A protein surface that mixes oily side chains with charged ones sets a binder two tasks at once: cover the hydrophobic patches, and leave the neighboring charges with either water or a suitable partner. The site on this target, a helix-turn-helix family protein from Carnobacterium, has that mixture, spread over helices and loops.

Target sequence: MKKQLIVGEMIDYFLQQQKMTRKHLGELLGKSESAVSKWISGANTPLAKDLAIMSEIFNVDIETLMYGFPSEENKLNFDQINTVAAHMANTNKKLSKEDIENINHYIDFIISQKEQKD

The starting design is a 74-residue helical minibinder: SDDEEERELAGLNSMVPFRLAVLSGDERGIEEIVEAFVDADYSEDETDELVANGTPRESFIFYRRLRRVRARRQ

The two are predicted to dock like this:
């Protein structure tokens, strides 16, 4: 099965993240706002040169721009994640900001675990 | 204000289950959490701050679902 292009969704996402309008992106690329809107809707596909420029503007590789962020599933131990969720649910305590920070750090640690074998 | 701080804390508390739902592939959980988030009516700035605690992939999934839920309720 071929990877599905989701470039329109990715452009829309990065515009939102950078608080950039479709018009402004168009100005940076020498394109009309309408041209950008057609990319986002999926009516048109950006050319390779436009993808390269957007890759630089958004500071993201072209593959991510075309196909989305890579899945984190192979980096995850689902049993560890479910255990953490169960422990958090059983604490009885109201979660403070510090508790949430510690939990997020723990989740980040779980995500960052490498496929270190043996 | 105290009310704003409590609202922010509630949002932060809901983002932890969201992150876990994404990591476990729980699509129904993602939907339910985002629907509750829409009902709470957080501003764009509040949402950006809350989502920033996760990975870029988690952020993308959250905003895509948020947009779809909002569109259905329009």
């Amino acid at each position: 099965m071929k990877k599905q292009l989701i470039v329109g969704e990715m452009i829309d996402y990065f515009l939102q993240q950078q608080k950039m309008t479709r018009k402004h992106l168009g100005e940076l690329l020498g394109k009309s706002e309408s041209a950008v809107s057609k990319w986002i809707s999926g009516a048109n596909t950006p050319l390779a040169k436009d993808l390269a420029i957007m890759s630089e503007i958004f500071n993201v590789d072209i593959e991510t721009l075309m196909y989305g962020f890579p899945s984190e599933e192979n980096k995850l131990n689902f049993d560890q994640i479910n255990t953490v969720a169960a422990h958090m649910a059983n604490t009885n305590k109201k979660l403070s900001k510090e508790d949430i920070e510690n939990i997020n750090h723990y989740i980040d640690f779980i995500i960052s675990q490498k496929e270190q074998k043996d | 204000s105290d009310d704003e701080e409590e609202r922010e804390l509630a949002g932060l508390n809901s983002m932890v289950p969201f992150r876990l739902a994404v990591l476990s592939g729980d699509e129904r959980g993602i939907e339910e959490i985002v629907e509750a988030f829409v009902d709470a009516d957080y501003s764009e700035d509040e949402t950006d701050e809350l989502v920033a605690n996760g990975t870029p992939r988690e952020s993308f999934i959250f905003y895509r679902r948020l947009r779809r839920v909002r569109a259905r309720r329009q």

Binder helix 1 lies along the target's hydrophobic L76, M88, I100, I103, I107 and I111. Binder helix 4 meets the target's aromatic Y13 and F69, along with its acidic E9, D12 and E72. Each round makes substitutions in the working design, the best binder so far, and is judged against it. All structures and binding effects described here are inferred by computation, not observed in experiments.

## Round 1: Position 13

N13E, in helix 1, ranks better and is kept. Both the asparagine and the glutamate rest against target L95. The new side chain is longer and negatively charged, but the unchanged contact does not explain the gain.

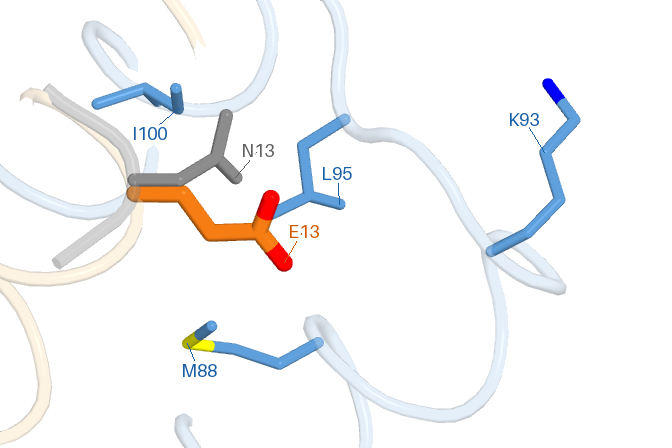
N13E near target M88, K93, L95 and I100, with the old side chain in gray, the new one in orange and target residues in blue. The close-ups each come from a single predicted structure, whose polar contacts are dashed; some don't hold up in repeat predictions, and the text doesn't count them.

## Round 2: Along helix 4

R57Y/Y63F/R67K is predicted to boost binding, and all three join the working design. Binder Y57 keeps the arginine's contacts with target F69 and S71, reaches E72 and hydrogen-bonds to S71. Binder F63, lacking the old hydroxyl, touches target Y13 as well as Q16. K67 preserves the salt bridge to target D12, though it sits near the positive target R22, and binder T55 gains a hydrogen bond to target E72. Fuller aromatic packing is a plausible reason, but the credit belongs to the group.

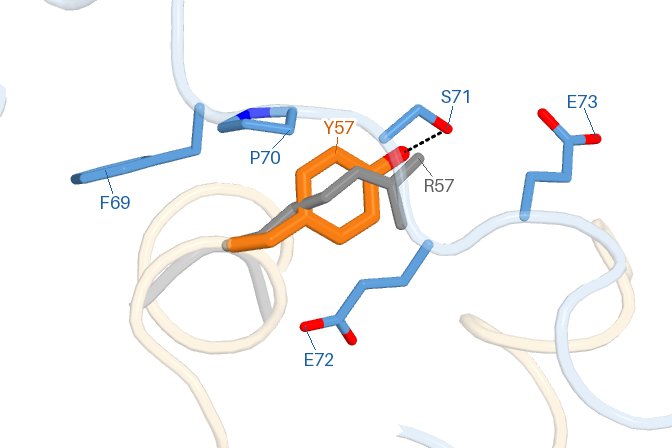
R57Y beside target F69, P70, S71, E72 and E73.

## Round 3: Positions 24, 53 and 58

S24A/N53P/E58Q ranks about the same, so the working design stays. In helix 4, Q58 replaces a like-charge pairing with target E72 by a hydrogen bond. In helix 1, A24 only grazes target N74 and I81, as the serine does, while the loop proline loses a faint contact with target N104. Relieving the repulsion looks sensible, yet this combination brings no net gain.

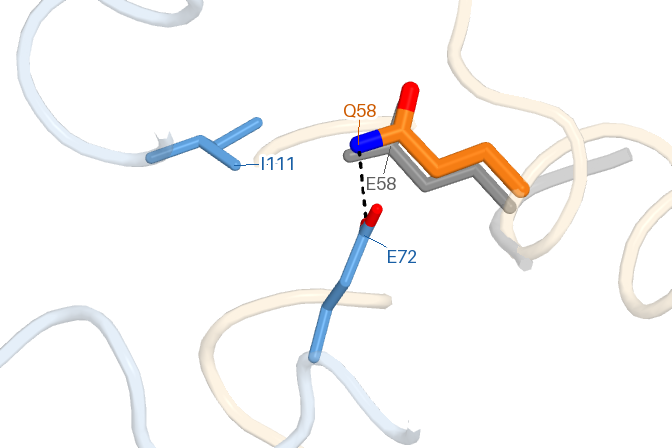
E58Q with target E72 and I111.

## Round 4: Positions 9, 23 and 55

L9H/L23I/T55V ranks far worse and is dropped. The variant has no reliable modelled placement on the target, so only the old contacts offer clues. In helix 1, L9 lies against target S96 and K97, and L23 nestles among target E72, L76 and I111. Histidine is more polar than leucine, isoleucine branches closer to the backbone, and valine cannot make loop residue T55's side-chain hydrogen bond to target E72. Any of these could contribute.

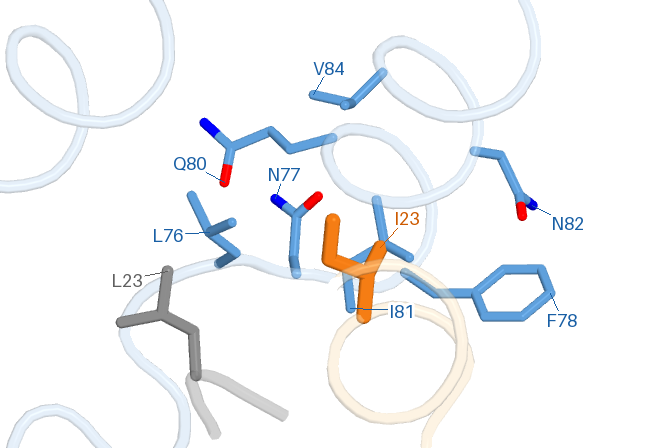
L23I overlaid on the earlier design's pose, with target residues including L76, F78, I81 and V84.

## Round 5: Position 24

With S24V, predicted affinity decreases, and the serine stays. Valine turns a glancing contact with target I81 into real packing, so the contacts alone would suggest a gain. One possible cost is that a β-branched side chain sits less comfortably at this point in helix 1.

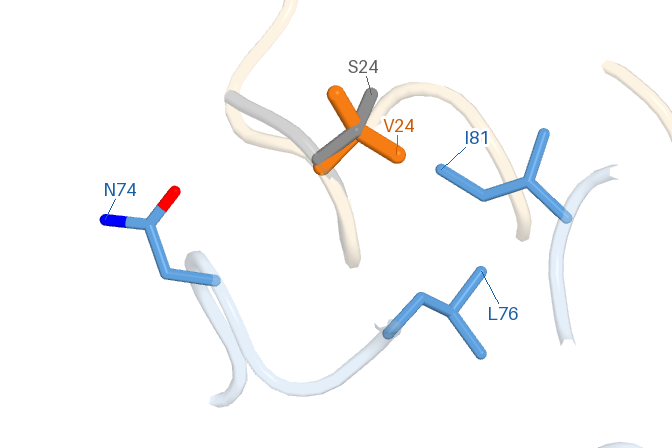
S24V near target N74, L76 and I81.

## Round 6: Position 23

L23M is predicted to be very harmful and is not kept. The leucine fits against target E72, L76 and I111 while its backbone hydrogen-bonds to that of target N74. With methionine, no dependable complex emerges. Both residues are hydrophobic, which suggests that this spot needs leucine's particular shape, a reading that also fits round 4.

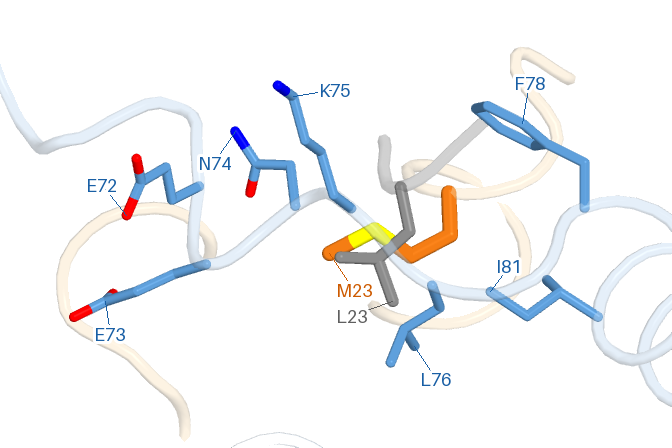
L23M among target E72, E73, N74, K75, L76, F78 and I81.

## Round 7: Positions 24, 58 and 66

S24A/E58Q/L66R ranks far lower, with no convincing bound arrangement, and is discarded. The first two substitutions are tolerated alongside N53P in round 3, which points suspicion at L66R. Binder L66 has no lasting contact with the target, so the interface does not explain this. Perhaps the leucine helps hold helix 4 within the binder's own fold.

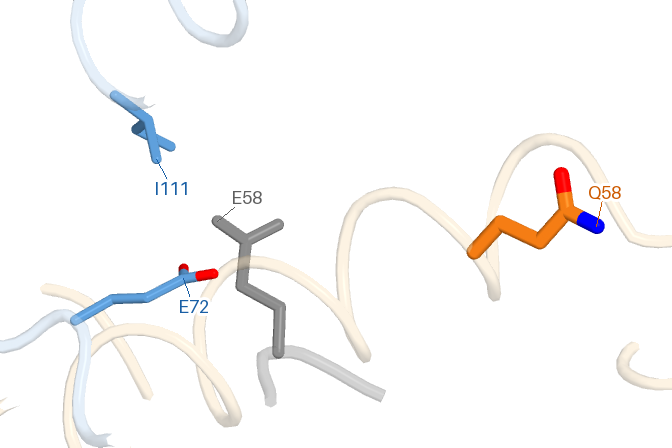
E58Q overlaid on the earlier design's pose, near target E72 and I111.

## Round 8: Position 60

F60M is predicted to diminish binding sharply, so phenylalanine remains. From helix 4, its ring sits amid target I6, E9, M10, Y13 and F69, whereas the methionine variant cannot be placed with confidence. A broad, rigid ring probably fills this partly aromatic hollow in a way that a thin, flexible chain cannot.

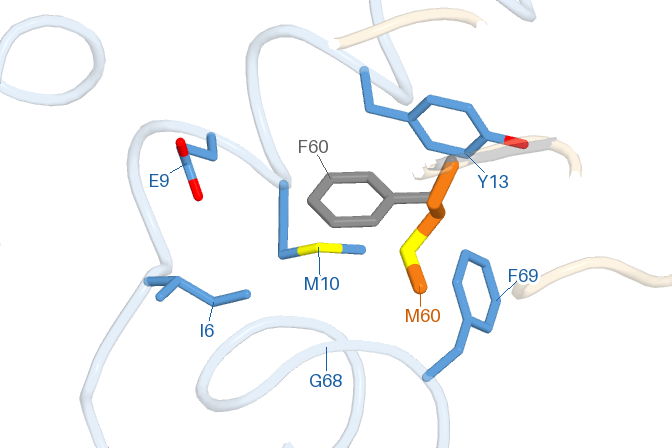
F60M overlaid on the earlier design's pose, with target I6, E9, M10, Y13, G68 and F69.

## Round 9: Positions 4, 54 and 59

E4P/G54L/S59D ranks higher and becomes the working design. In helix 4, D59 retains the serine's hydrogen bond to target Y13 and now also leans against that residue. Binder F63 picks up contact with target D12. Position 4 in helix 1 and position 54 in a loop stay off the interface. The aspartate is the most visible change, though the others could act through the binder's conformation.

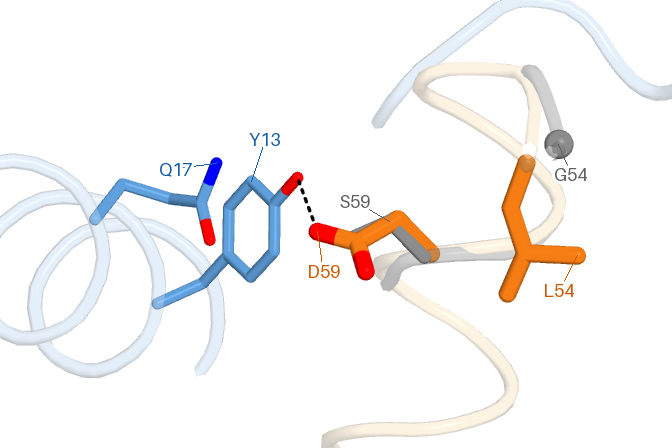
S59D and G54L, with target Y13 and Q17.

## Round 10: Positions 44, 55 and 59

E44I/T55E/D59E is predicted to be harmful and is set aside. I44, in helix 3, gives up a salt bridge with target K19. E55 trades the threonine's hydrogen bond for a negative charge close to target E72 and D108. E59 still engages target Y13, but binder Y57 loses its hydrogen bond and F63 some packing. Poorer charge matching is a likely part of the cost.

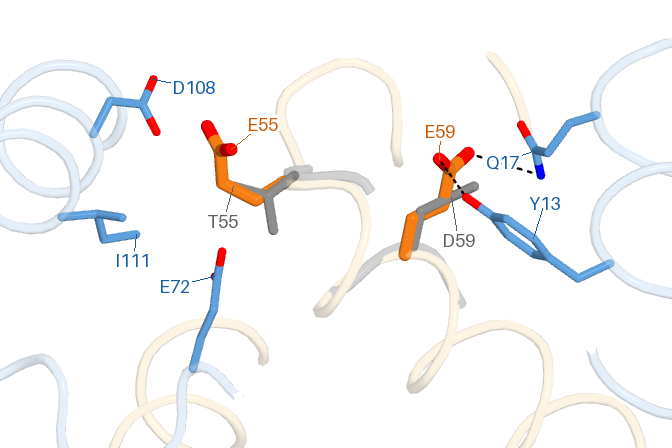
D59E and T55E, with target Y13, Q17, E72, D108 and I111.

## Round 11: Positions 16, 23 and 57

For V16N/L23K/Y57V, predicted affinity decreases steeply, and the working design stands. No trustworthy complex is available to inspect. Asparagine puts a polar group where binder V16 meets target M88 and I103, lysine brings charge to the leucine's largely oily site, and valine removes the ring lying along target F69, S71 and E72. Their effects cannot be separated.

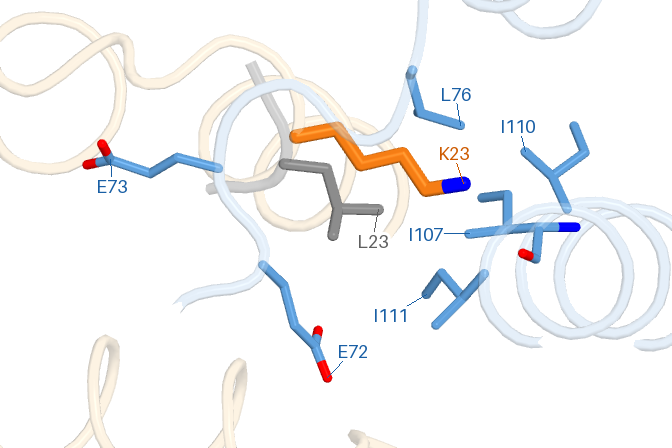
L23K overlaid on the earlier design's pose, with target residues including E72, L76, I107 and I111.

## Round 12: Positions 12, 23 and 58

L12V/L23H/E58F ranks much worse and is dropped, its binding mode unresolved. Valine shortens the helix 1 side chain that reaches target K97 and I100, and phenylalanine adds a bulky ring near target E72. Given round 6, replacing binder L23 with a flat, polar histidine may be damaging enough alone.

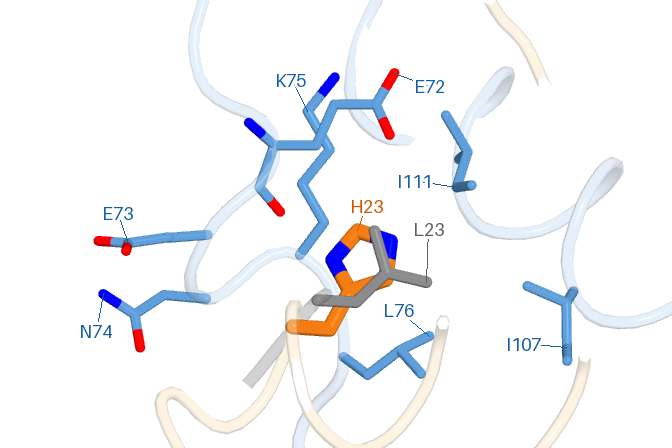
L23H overlaid on the earlier design's pose, with target residues including E72, N74, L76 and I111.

## Round 13: Positions 13, 55 and 59

E13L/T55S/D59A ranks lower and is not adopted. L13 adds contact with target I100, and S55 keeps the hydrogen bond to target E72 but loses the threonine's packing. A59 cannot hydrogen-bond to target Y13 and hardly reaches it. Hydrogen bonds from binder L23 to target K75 and binder Y57 to target S71 also disappear. These losses seem to outweigh the added packing.

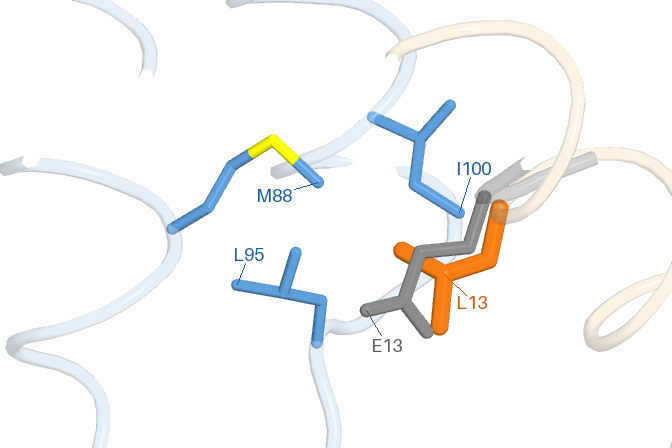
E13L near target M88, L95 and I100.

## Round 14: Positions 60, 63 and 67

F60W/F63I/K67I is predicted to diminish binding greatly and is rejected. With no credible placement, the explanation is tentative. Tryptophan may be too large for the space binder F60 occupies, I63 removes a ring lying against target D12, Y13 and Q16, and I67 cannot form a salt bridge with target D12.

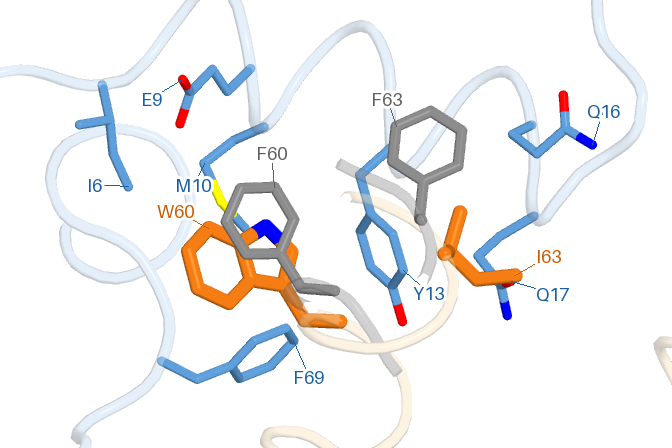
F60W and F63I, with target I6, E9, M10, Y13, Q16, Q17 and F69.

## Round 15: Positions 19, 23 and 60

R19N/L23M/F60W ranks far lower and is left behind, again without a well-defined complex. L23M is already very harmful alone, so this says little about tryptophan. R19N also removes a helix 1 arginine that hydrogen-bonds to target N104, lies along I107 and pairs with D108, a combination that short, neutral asparagine cannot supply.

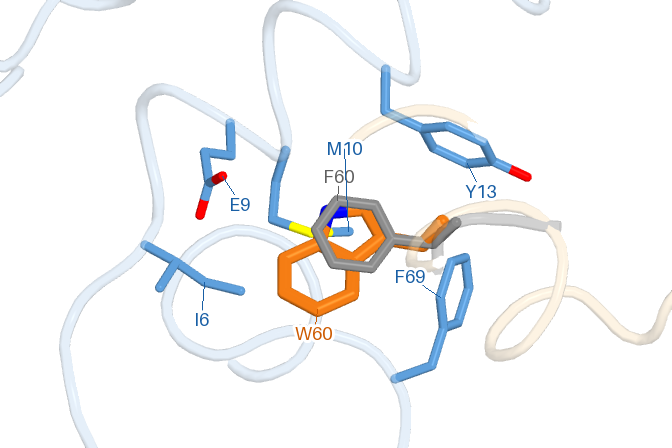
F60W overlaid on the earlier design's pose, with target I6, E9, M10, Y13 and F69.

## Round 16: Positions 17, 53 and 58

P17E/N53P/E58Q is predicted to be helpful and is carried forward. Q58 again swaps repulsion from target E72 for a hydrogen bond, and P53 brushes target N104. E17 has less contact with target M88 than the proline does, but removing a proline may steady helix 1. Since the other two substitutions bring no gain in round 3, P17E is a tempting explanation. That round includes S24A and uses an earlier working design, however, so it is not a clean comparison.

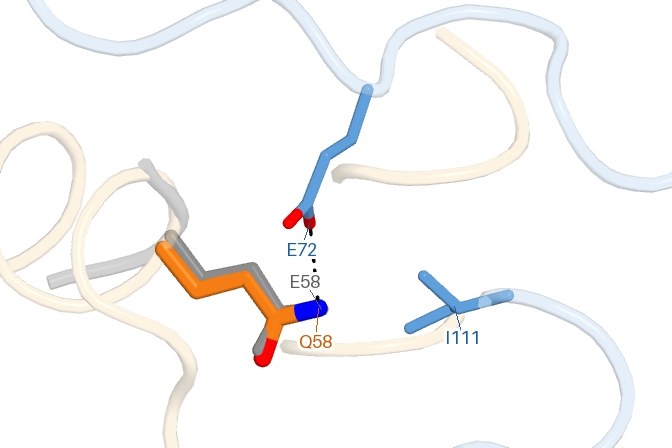
E58Q beside target E72 and I111.

## Round 17: Positions 10, 65 and 72

A10K/R65T/R72A is predicted to be harmless but no improvement, and is not retained. None of these positions in helices 1 and 4 engages the target consistently, before or after, which fits the neutral result.

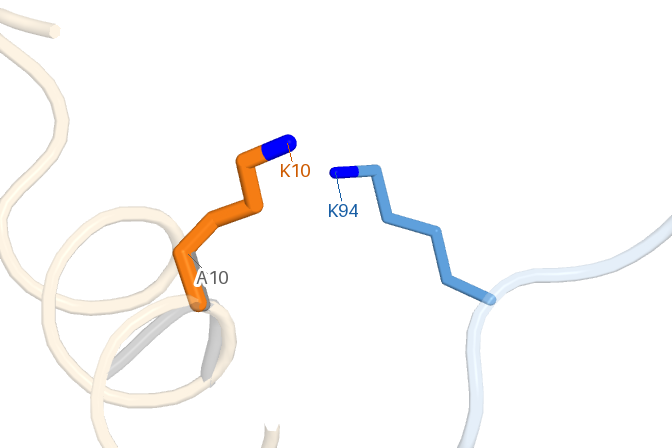
A10K with target K94.

## Round 18: Positions 3, 32 and 49

D3S/E32R/E49R leaves the ranking essentially unchanged, and the working design stays as it is. These positions, in the opening loop and helices 2 and 3, are off the interface. That is probably why even two charge reversals matter so little.

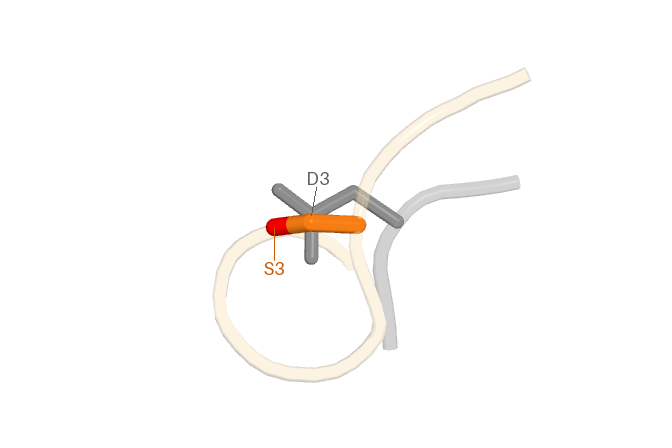
D3S, with no target residue close enough to be drawn.

## What the target asks of a binder

The best design comes from round 16 and ranks far better than the start, with a confidently predicted interface. It carries E4P/N13E/P17E/N53P/G54L/R57Y/E58Q/S59D/Y63F/R67K.

Final sequence: SDDPEERELAGLESMVEFRLAVLSGDERGIEEIVEAFVDADYSEDETDELVAPLTPYQDFIFFRRLKRVRARRQ

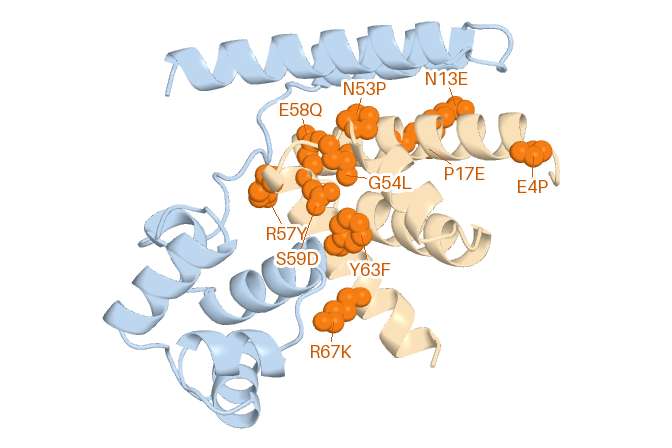
The final complex, with the target in pale blue, the binder in pale orange and side chains that differ from the start as orange spheres.

The predictions favor two closely fitted hydrophobic anchors: binder L23 against target L76 and I111, and binder F60 among target I6, M10, Y13 and F69. Methionine alone at either position ranks far worse, as does every combination that replaces one. Binder L12, V16 and L20 extend the hydrophobic contact across target I100, M88, I103 and V84.

Around the anchors, the evidence comes mostly from grouped substitutions. It favors aromatic rings at binder positions 57 and 63, neutral hydrogen-bonding residues at 55 and 58 facing target E72, and an aspartate at 59 bonding to target Y13 and Q17. Glutamate at binder position 13 ranks above asparagine in a direct test. Opposite charges complete the modelled interface: binder R19 meets target D108, binder R64 and R68 meet target E9, binder K67 meets target D12, and binder E6, E8 and E44 meet target K94, K97 and K19, respectively.

The predictions argue against reshaping either anchor and against valine at binder position 24. Less directly, they warn against an acid at 55, against removing the polar groups at 44 and 59, and against arginine at 66, even though that position makes no steady contact with the target.